An arginine on a β-strand stood out at the binding site of the target, an HxlR-family DNA-binding transcriptional regulator from Bacteroidota. In the starting complex it met an 85-residue minibinder through a salt bridge, a hydrogen bond and side-chain packing.

Target sequence: MKKSEKNIHTDTICAVDYAFQRIGGKHKGRIIYHLREGVRRYGELRRSMTGITPKMLTQVLRELEEDGLVTRHVYLEVPPRVEYNLTDTGRELLPFITLLSQWGRKQMGMDPQCEPVNAGMLLEESV

Starting binder: MNFSEKVQEAFEPLKKAVRELEKKGVKNLPFTVEDIMSYEEMLLLAQNEEELRNFYRVAERVKDKKAREALMRIIKKLIEEEYEQ

Predicted starting complex, target first:
């Protein structure tokens, strides 16, 4: 991927902007969240993520891989298998994605306590 | 039409045909919709010509003759359109 053709100066992106460039894209947070419990096959991700097209899922996974948040493993068996997992860097985002999910559920009028433990709770009860 | 759309379009008739067999109650299909989606997935996620050619070799190992021929045809066409002219 090429950029910076007109940018001869160093990157001036603030840290918040940098973070949103990696997770603020369409569906990125959803994919990271769906990988929270470990390795997933592409088909499992597609089935679990309503409202995403194969084109979008593929594009977002490629972007996440390019940004070092997701690993991709191809197994040339019959039928073939492509598996995804979070990198250590990608896994560091899960607490923030969980917080965002809980905030979003609250804004939608849903009970945030019906989902995984949110960041609004103190970590004293962690497991 | 971009590559992802070409892949999806190429696989839709095959998925539809198998779904109809499943709806009719045909049992023990040697080639399920989930199998087709695995092959579609492989092609959607291909990052270069080498991967597409590796996936062609996977298709050659499919046991069911009709499925094998359909997959090989689809992959060959995609390689030709994307990388050969």
């Amino acid at each position: 991927m090429k950029k910076s053709e007109k940018n001869i100066h160093t990157d001036t992106i603030c840290a918040v902007d940098y973070a949103f460039q990696r997770i603020g894209g369409k569906h990125k947070g959803r994919i990271i969240y769906h990988l929270r419990e470990g390795v997933r096959r592409y088909g499992e991700l597609r089935r679990s993520m309503t409202g995403i097209t194969p084109k979008m899922l593929t594009q977002v996974l490629r972007e996440l891989e390019e940004d070092g948040l997701v690993t991709r493993h191809v197994y040339l068996e019959v039928p073939p298998r492509v598996e995804y997992n979070l990198t250590d860097t990608g896994r560091e985002l899960l607490p923030f994605i969980t917080l965002l999910s809980q905030w979003g559920r609250k804004q939608m009028g849903m009970d945030p306590q019906c989902e995984p433990v949110n960041a609004g709770m103190l970590l004293e009860e962690s497991v | 039409m971009n590559f992802s759309e070409k892949v999806q379009e190429a696989f839709e008739p095959l998925k539809k045909a198998v779904r109809e067999l499943e709806k009719k109650g045909v049992k023990n299909l040697p080639f399920t919709v989930e199998d087709i989606m695995s092959y579609e997935e492989m092609l959607l996620l291909a990052q270069n010509e080498e991967e597409l050619r590796n996936f062609y070799r996977v298709a050659e190992r499919v046991k069911d003759k009709k499925a094998r021929e359909a997959l090989m045809r689809i992959i060959k066409k995609l390689i030709e359109e994307e990388y050969e002219q």

Nothing here was measured: the structures were predicted, and every judgment of binding was inferred from them. Each round compared a mutated binder with its parent, the best design so far, called the incumbent.

## Round 1: Asn2 and Gln47

Glycine in place of Asn2, with phenylalanine in place of Gln47, was disfavored by the calculation. Both positions lay in loops. Asn2 had only grazed target Lys55, whereas Gln47 had rested against target Arg72 and hydrogen-bonded to target Glu65, a bond no phenyl ring could supply. The variant could not be placed reliably.

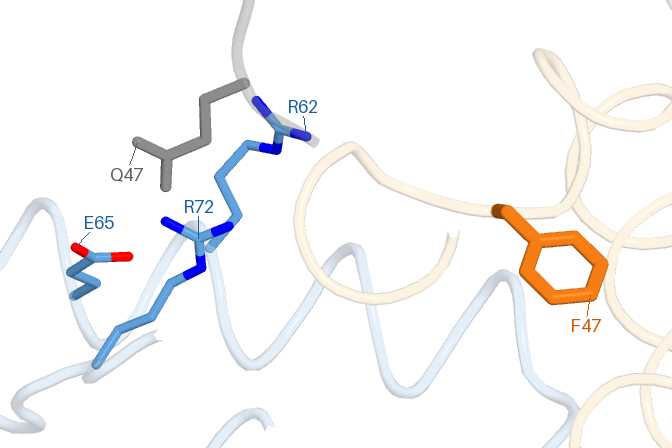
Phenylalanine (orange) in place of Gln47 (gray), overlaid on the earlier pose, with target Arg62, Glu65 and Arg72 (blue). Each close-up shows one of several predicted models, with close polar atoms joined by dashes; the text goes by what most predictions agree on, which may be fewer bonds.

## Round 2: Gln47 and Arg61

The calculation disfavored methionine in place of Gln47 combined with valine in place of Arg61. From helix 3, Arg61 had touched target Val78 and hydrogen-bonded to the backbone of target Leu76. Two polar side chains became nonpolar, but without a dependable model their effects remained unclear.

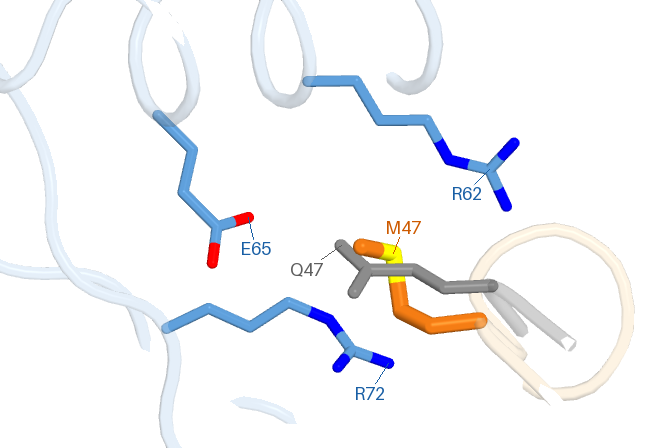
Methionine in place of Gln47, with target Arg62, Glu65 and Arg72.

## Round 3: Tyr39 and Val58

Leucine in place of Tyr39 and methionine in place of Val58 were jointly disfavored. Tyr39, on helix 2, had covered target Pro79 and Pro80, while Val58, on helix 3, had met target Leu76 and Pro80. No convincing complex emerged, suggesting that this nonpolar target loop was sensitive to side-chain shape.

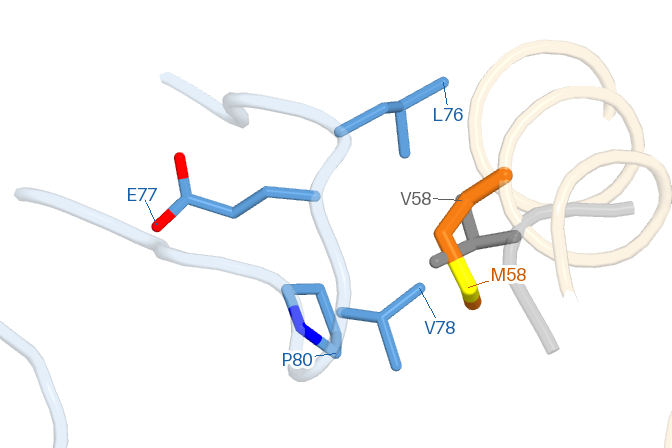
Methionine in place of Val58, with target Leu76, Val78 and Pro80.

## Round 4: Glu51

Isoleucine in place of Glu51 was disfavored. The glutamate, on helix 3, had formed the salt bridge with target Arg72, and the variant's placement was uncertain. A branched, hydrophobic side chain may have fitted poorly beside that charged group.

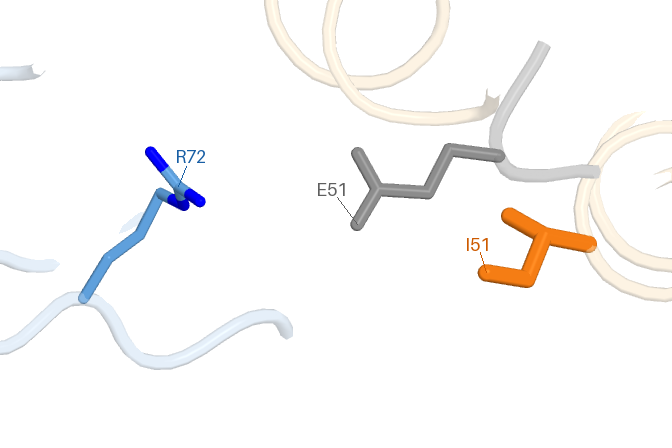
Isoleucine in place of Glu51, with target Arg72.

## Round 5: Lys15 and Val58

With tryptophan in place of Lys15 and methionine in place of Val58, the design was disfavored. It yielded no trustworthy complex. Lys15, on helix 1, had lacked a consistent partner, so suspicion fell on the longer methionine beside target Leu76 and Pro80, although that mutation was not tested alone.

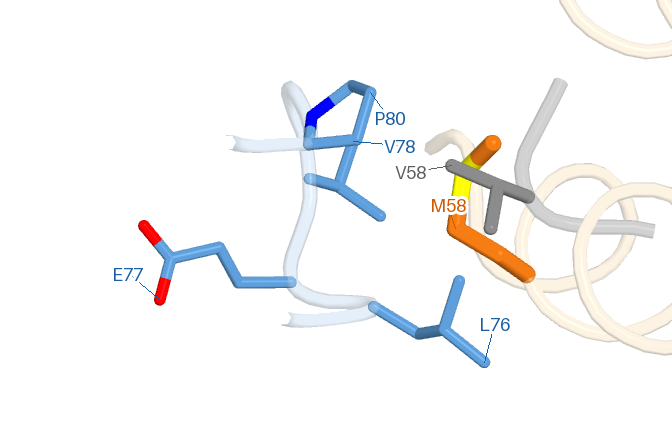
Methionine in place of Val58, beside target Leu76, Val78 and Pro80.

## Round 6: Glu51

Glycine in place of Glu51 was neither favored nor disfavored, and the starting design remained the incumbent. The salt bridge to target Arg72 vanished, while binder Ser38 gained contact with target Pro80. Losing the bridge therefore seemed insufficient to explain the isoleucine result.

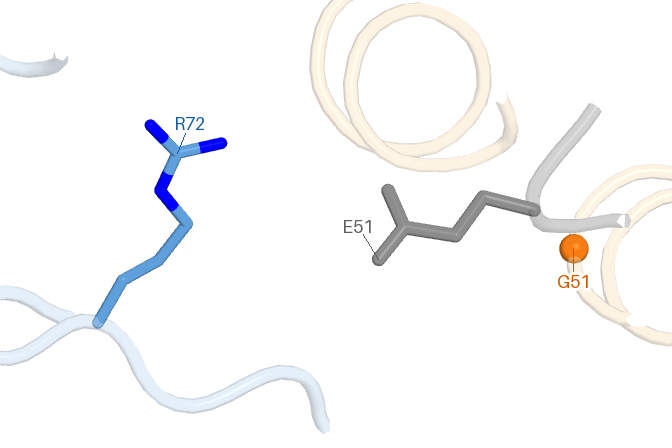
Glycine in place of Glu51, with target Arg72.

## Round 7: Glu5 and Leu45

Lysine in place of Glu5, with alanine in place of Leu45, was strongly favored by the calculation, and both were carried forward. Position 5, on helix 1, had no regular target partner before or after. On helix 2, Ala45 gave up leucine's contact with target Thr58 but still met target Tyr42 and Val82, and its backbone still bonded to target Arg72.

Binder Asn2 now leaned on target Lys55, and binder Glu41 engaged target Gly43 and Arg47. A smaller side chain may have let helix 2 seat better, though the charge reversal could also have contributed.

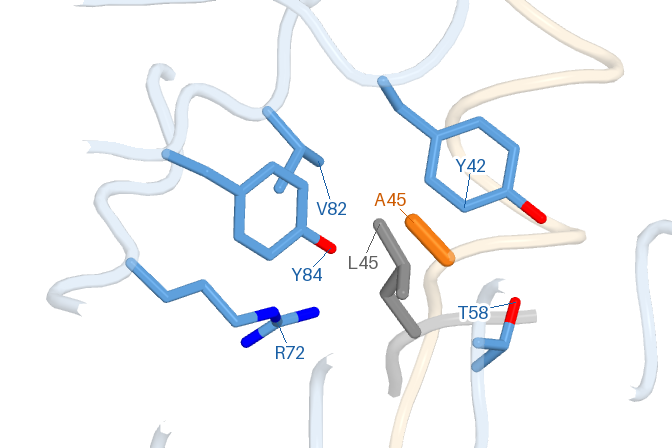
Alanine in place of Leu45, with target Tyr42, Thr58, Arg72 and Val82.

## Round 8: Gln47 and Arg61

The calculation disfavored lysine in place of both Gln47 and Arg61. Lys47 traded glutamine's hydrogen bond for a salt bridge to target Glu65, but lost the contacts with target Arg62 and brought positive charge near target Arg72. Lys61 lost the bond to target Leu76 and scarcely reached target Val78. These costs plausibly outweighed the new bridge.

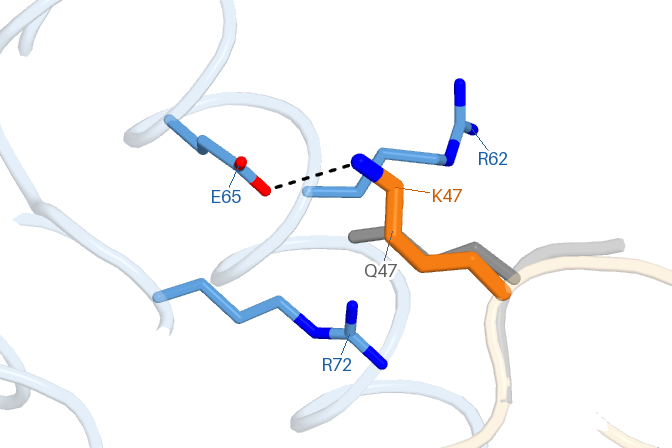
Lysine in place of Gln47, with target Arg62, Glu65 and Arg72.

## Round 9: Ser38 and Met42

Leucine in place of Ser38, with lysine in place of Met42, was strongly disfavored. The original helix 2 residues had lain against target Pro79 and Pro80, respectively. Extra bulk or charge beside the proline rings may have been responsible, but no reliable structure was obtained.

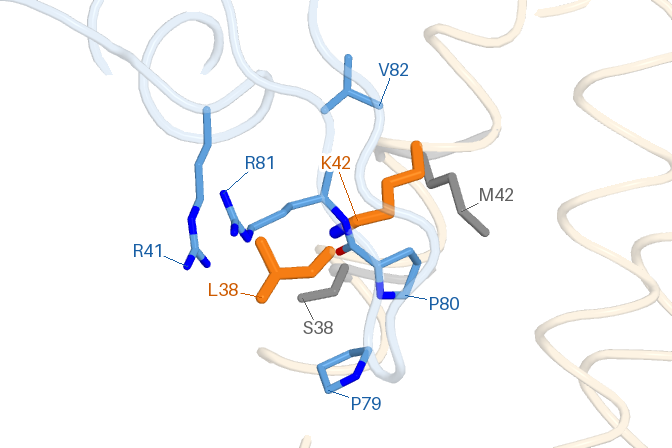
Leucine in place of Ser38 and lysine in place of Met42, overlaid on the earlier pose, with target Pro79, Pro80 and Arg81.

## Round 10: Arg61

Lysine in place of Arg61 left the calculation indifferent, so arginine stayed. Lysine kept contact with target Val78 but lost the hydrogen bond to the backbone of target Leu76. That bond appeared dispensable, pointing to Lys47 as the likelier liability in round 8.

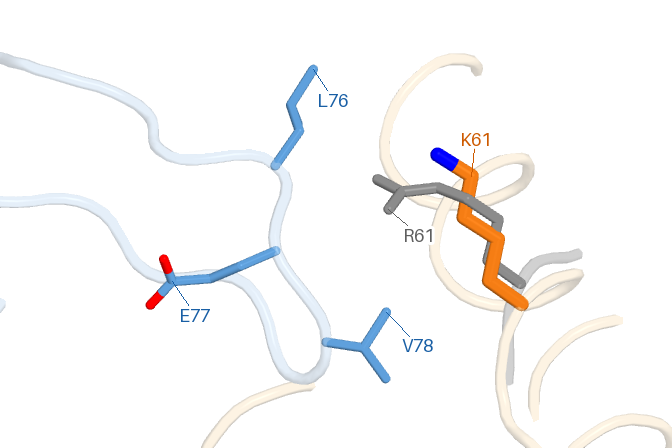
Lysine in place of Arg61, with target Leu76, Glu77 and Val78.

## Round 11: Asn2 and Glu51

Aspartate in place of both Asn2 and Glu51 was disfavored. Position 2 nearly lost touch with target Lys55. Asp51 preserved the bridge to target Arg72, but binder Gln47 lost its bond to target Glu65. Bridging with a shorter acid may have strained its surroundings, although the two mutations were not separated.

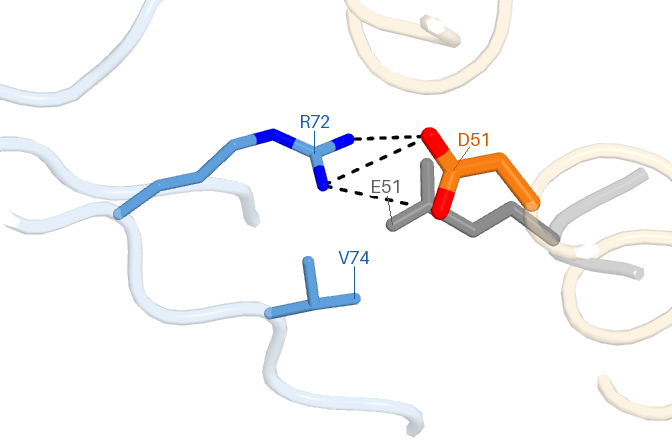
Aspartate in place of Glu51, with target Arg72 and Val74.

## Round 12: Tyr39 and Glu41

The calculation favored phenylalanine in place of Tyr39 together with asparagine in place of Glu41, making this the incumbent. Phe39 kept an aromatic ring against target Pro80, though no longer against Pro79. On the same helix, Asn41 exchanged contact with target Gly43 and a bridge to target Arg47 for contact with target Tyr42 and a hydrogen bond to target Arg46.

That arginine also gained a hydrogen bond from binder Gln8 and a salt bridge from binder Glu40. This polar network may explain the pair's advantage.

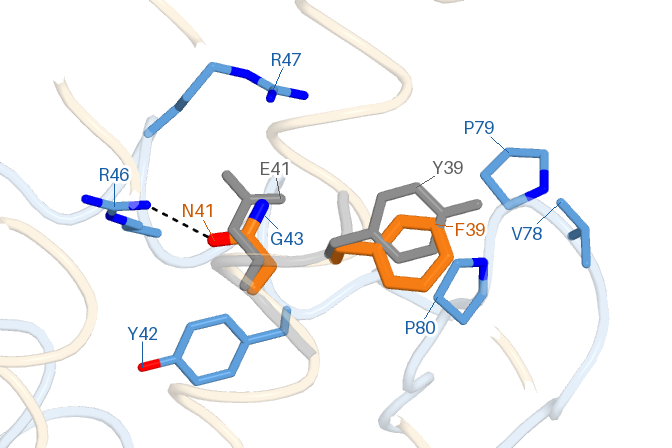
Phenylalanine in place of Tyr39 and asparagine in place of Glu41, with target Tyr42, Arg46, Arg47 and Pro80.

## Round 13: Asn41 and Gln47

Aspartate in place of Asn41 and glutamate in place of Gln47 came out about level with the incumbent and were not kept. Where the amides had made hydrogen bonds, Asp41 formed salt bridges with target Arg46 and Arg47, and Glu47 with target Arg72. However, Glu47 also lay near the like charge of target Glu65, which may have offset any gain.

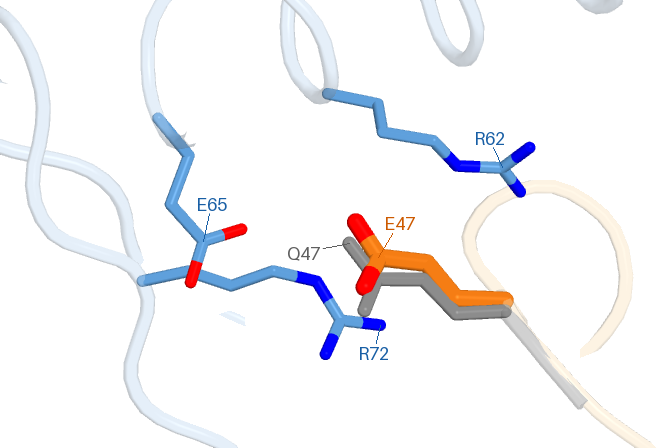
Glutamate in place of Gln47, with target Arg62, Glu65 and Arg72.

## Round 14: Leu44 and Glu51

Phenylalanine in place of Leu44, with arginine in place of Glu51, was heavily disfavored. Leu44, on helix 2, had nestled against target Tyr42 and Pro54, its backbone bonded to target Thr58. Phe44 merely touched that threonine, while Arg51 lost the bridge to target Arg72 and only brushed target Val74.

The binder shifted, and its Gln8 and Glu40 released target Arg46. Ring bulk, charge repulsion or both could have displaced it.

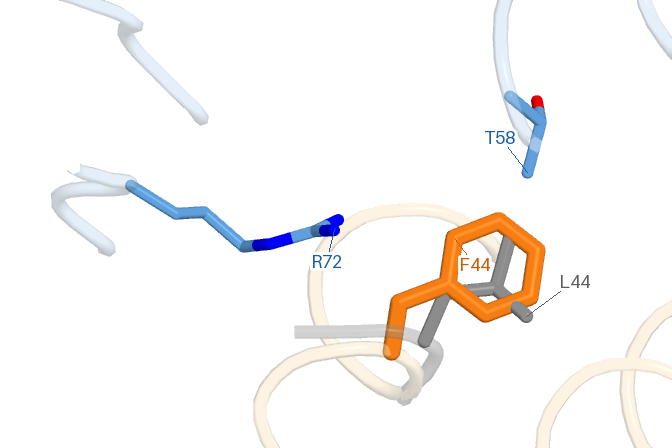
Phenylalanine in place of Leu44, with the old binder overlaid on the new pose beside target Thr58 and Arg72.

## Round 15: Ala45 and Asn54

The calculation strongly disfavored leucine in place of both Ala45 and Asn54. Position 54, on helix 3, touched target Leu76 either way. Leu45 added contacts with target Thr58 and Tyr84, yet binder Gln8, Leu44 and Phe55 lost target Arg46, Tyr42 and Val74, respectively. As in round 7, bulk at position 45 seemed to hinder the wider fit.

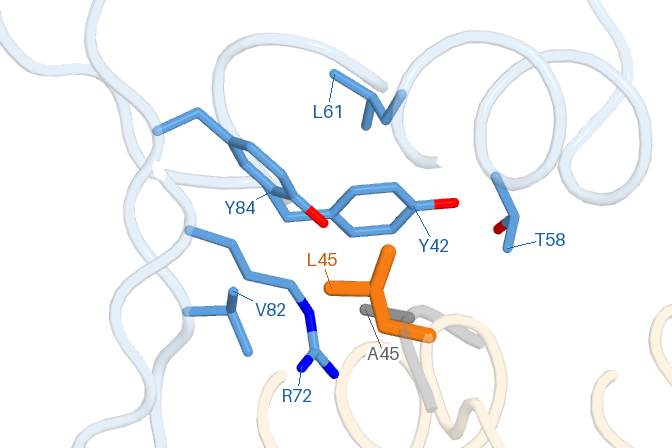
Leucine in place of Ala45, with target Tyr42, Thr58, Val82 and Tyr84.

## Round 16: Asn41 and Leu44

With aspartate in place of Asn41 and lysine in place of Leu44, the design was strongly disfavored. Asp41 formed a salt bridge with target Arg46. Lys44 retained leucine's contacts but put positive charge beside that arginine, which lost binder Gln8 and Glu40. Since Asp41 had been tolerated in round 13, lysine was the likelier cause.

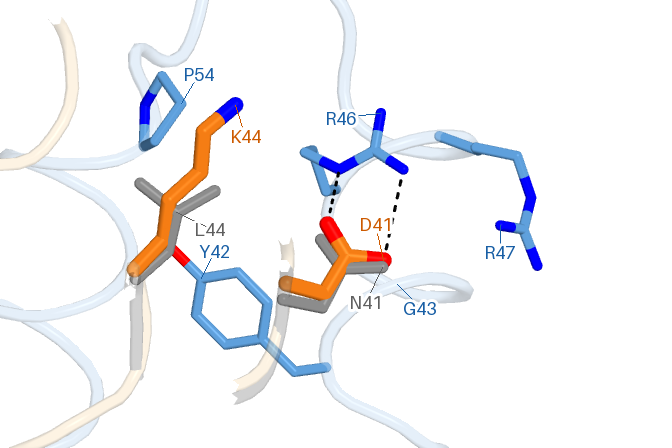
Aspartate in place of Asn41 and lysine in place of Leu44, with target Tyr42, Arg46 and Pro54.

## Round 17: Gln8 and Val58

Tyrosine in place of Gln8, with lysine in place of Val58, was sharply disfavored. Gln8, on helix 1, had bonded to target Arg46, and Val58 had sat among target Leu76, Val78 and Pro80. No credible arrangement was found, perhaps because a ring disturbed the polar network or a charge entered the nonpolar patch.

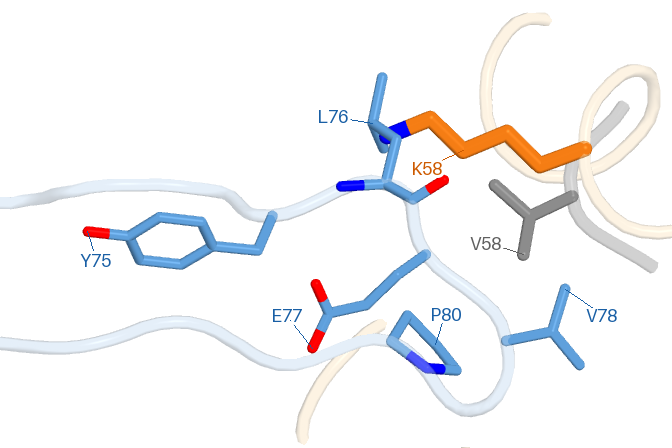
Lysine in place of Val58, overlaid on the earlier pose, with target Leu76, Val78 and Pro80.

## Round 18: Met72

Alanine in place of Met72 made little difference to the calculation and was not retained. Consistent with this, neither side chain at this helix 4 position made lasting contact with the target.

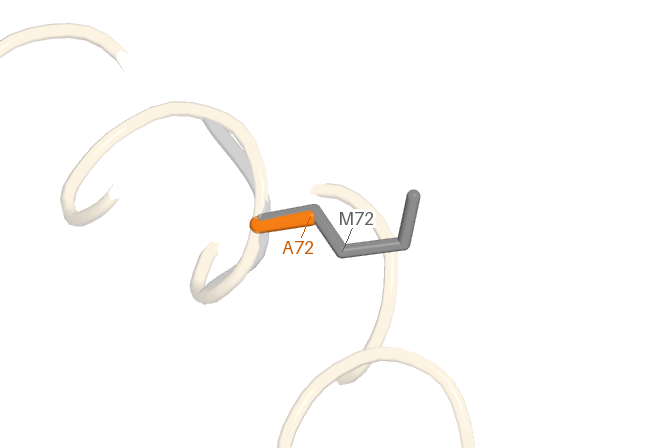
Alanine in place of Met72, with no target residue near enough to draw.

## Round 19: Met42

Alanine in place of Met42 was favored by the calculation and was kept. Methionine had touched target Pro80, Arg81 and Val82. Alanine met only the proline, while binder Asp35 gained contact with target Pro79. Trimming the side chain may have let helix 2 lie more comfortably along the target loop.

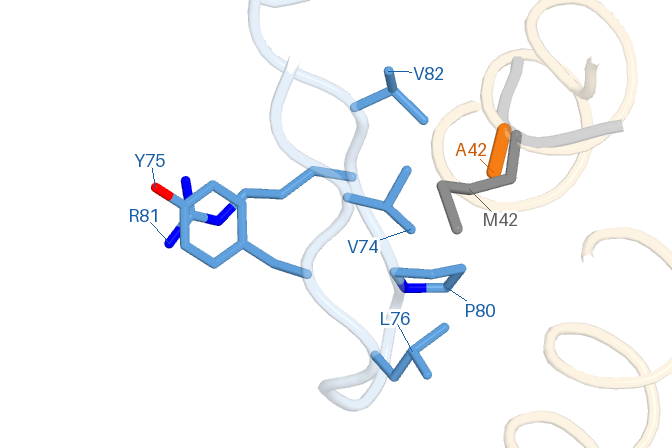
Alanine in place of Met42, with target Pro80, Arg81 and Val82.

## What the predictions favored

The best design came from round 19 and was strongly favored over the start. It carried lysine in place of Glu5, phenylalanine in place of Tyr39, asparagine in place of Glu41, and alanine in place of both Met42 and Leu45.

Final binder: MNFSKKVQEAFEPLKKAVRELEKKGVKNLPFTVEDIMSFENALLAAQNEEELRNFYRVAERVKDKKAREALMRIIKKLIEEEYEQ

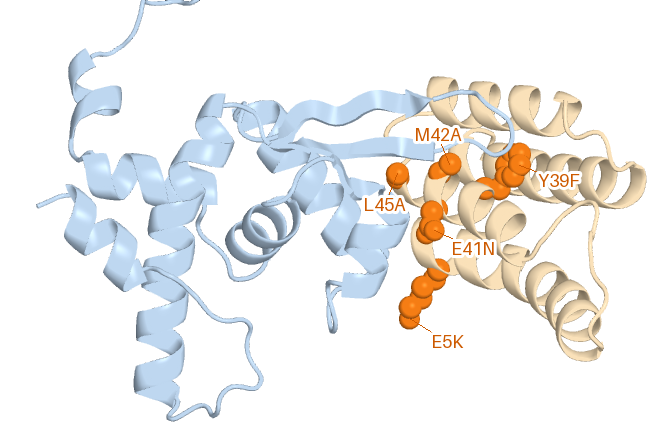
The final complex, with the target pale blue, the binder pale orange and side chains that differ from the start as orange spheres.

On binder helix 2, the predictions favored small residues at positions 42 and 45, facing target Pro80, Tyr42 and Val82, although only the mutation at 42 was tested alone. Nonpolar side chains completed the fit: binder Leu44 against target Tyr42 and Pro54, and binder Phe39, Phe55 and Val58 around the target loop from Leu76 to Pro80.

The preferred polar arrangement surrounded target Arg46 with binder Gln8, Glu40 and Asn41, and set the binder's neutral Gln47 between target Glu65 and Arg72. The salt bridge from binder Glu51 and the hydrogen bond from binder Arg61 could each be lost at little predicted cost, though isoleucine at 51 was disfavored.

Judging mostly from paired mutations, the features to avoid in the binder were extra bulk at 44, 45 or 58, positive charge at 42, 44, 47, 51 or 58, and a hydrophobic residue at 47.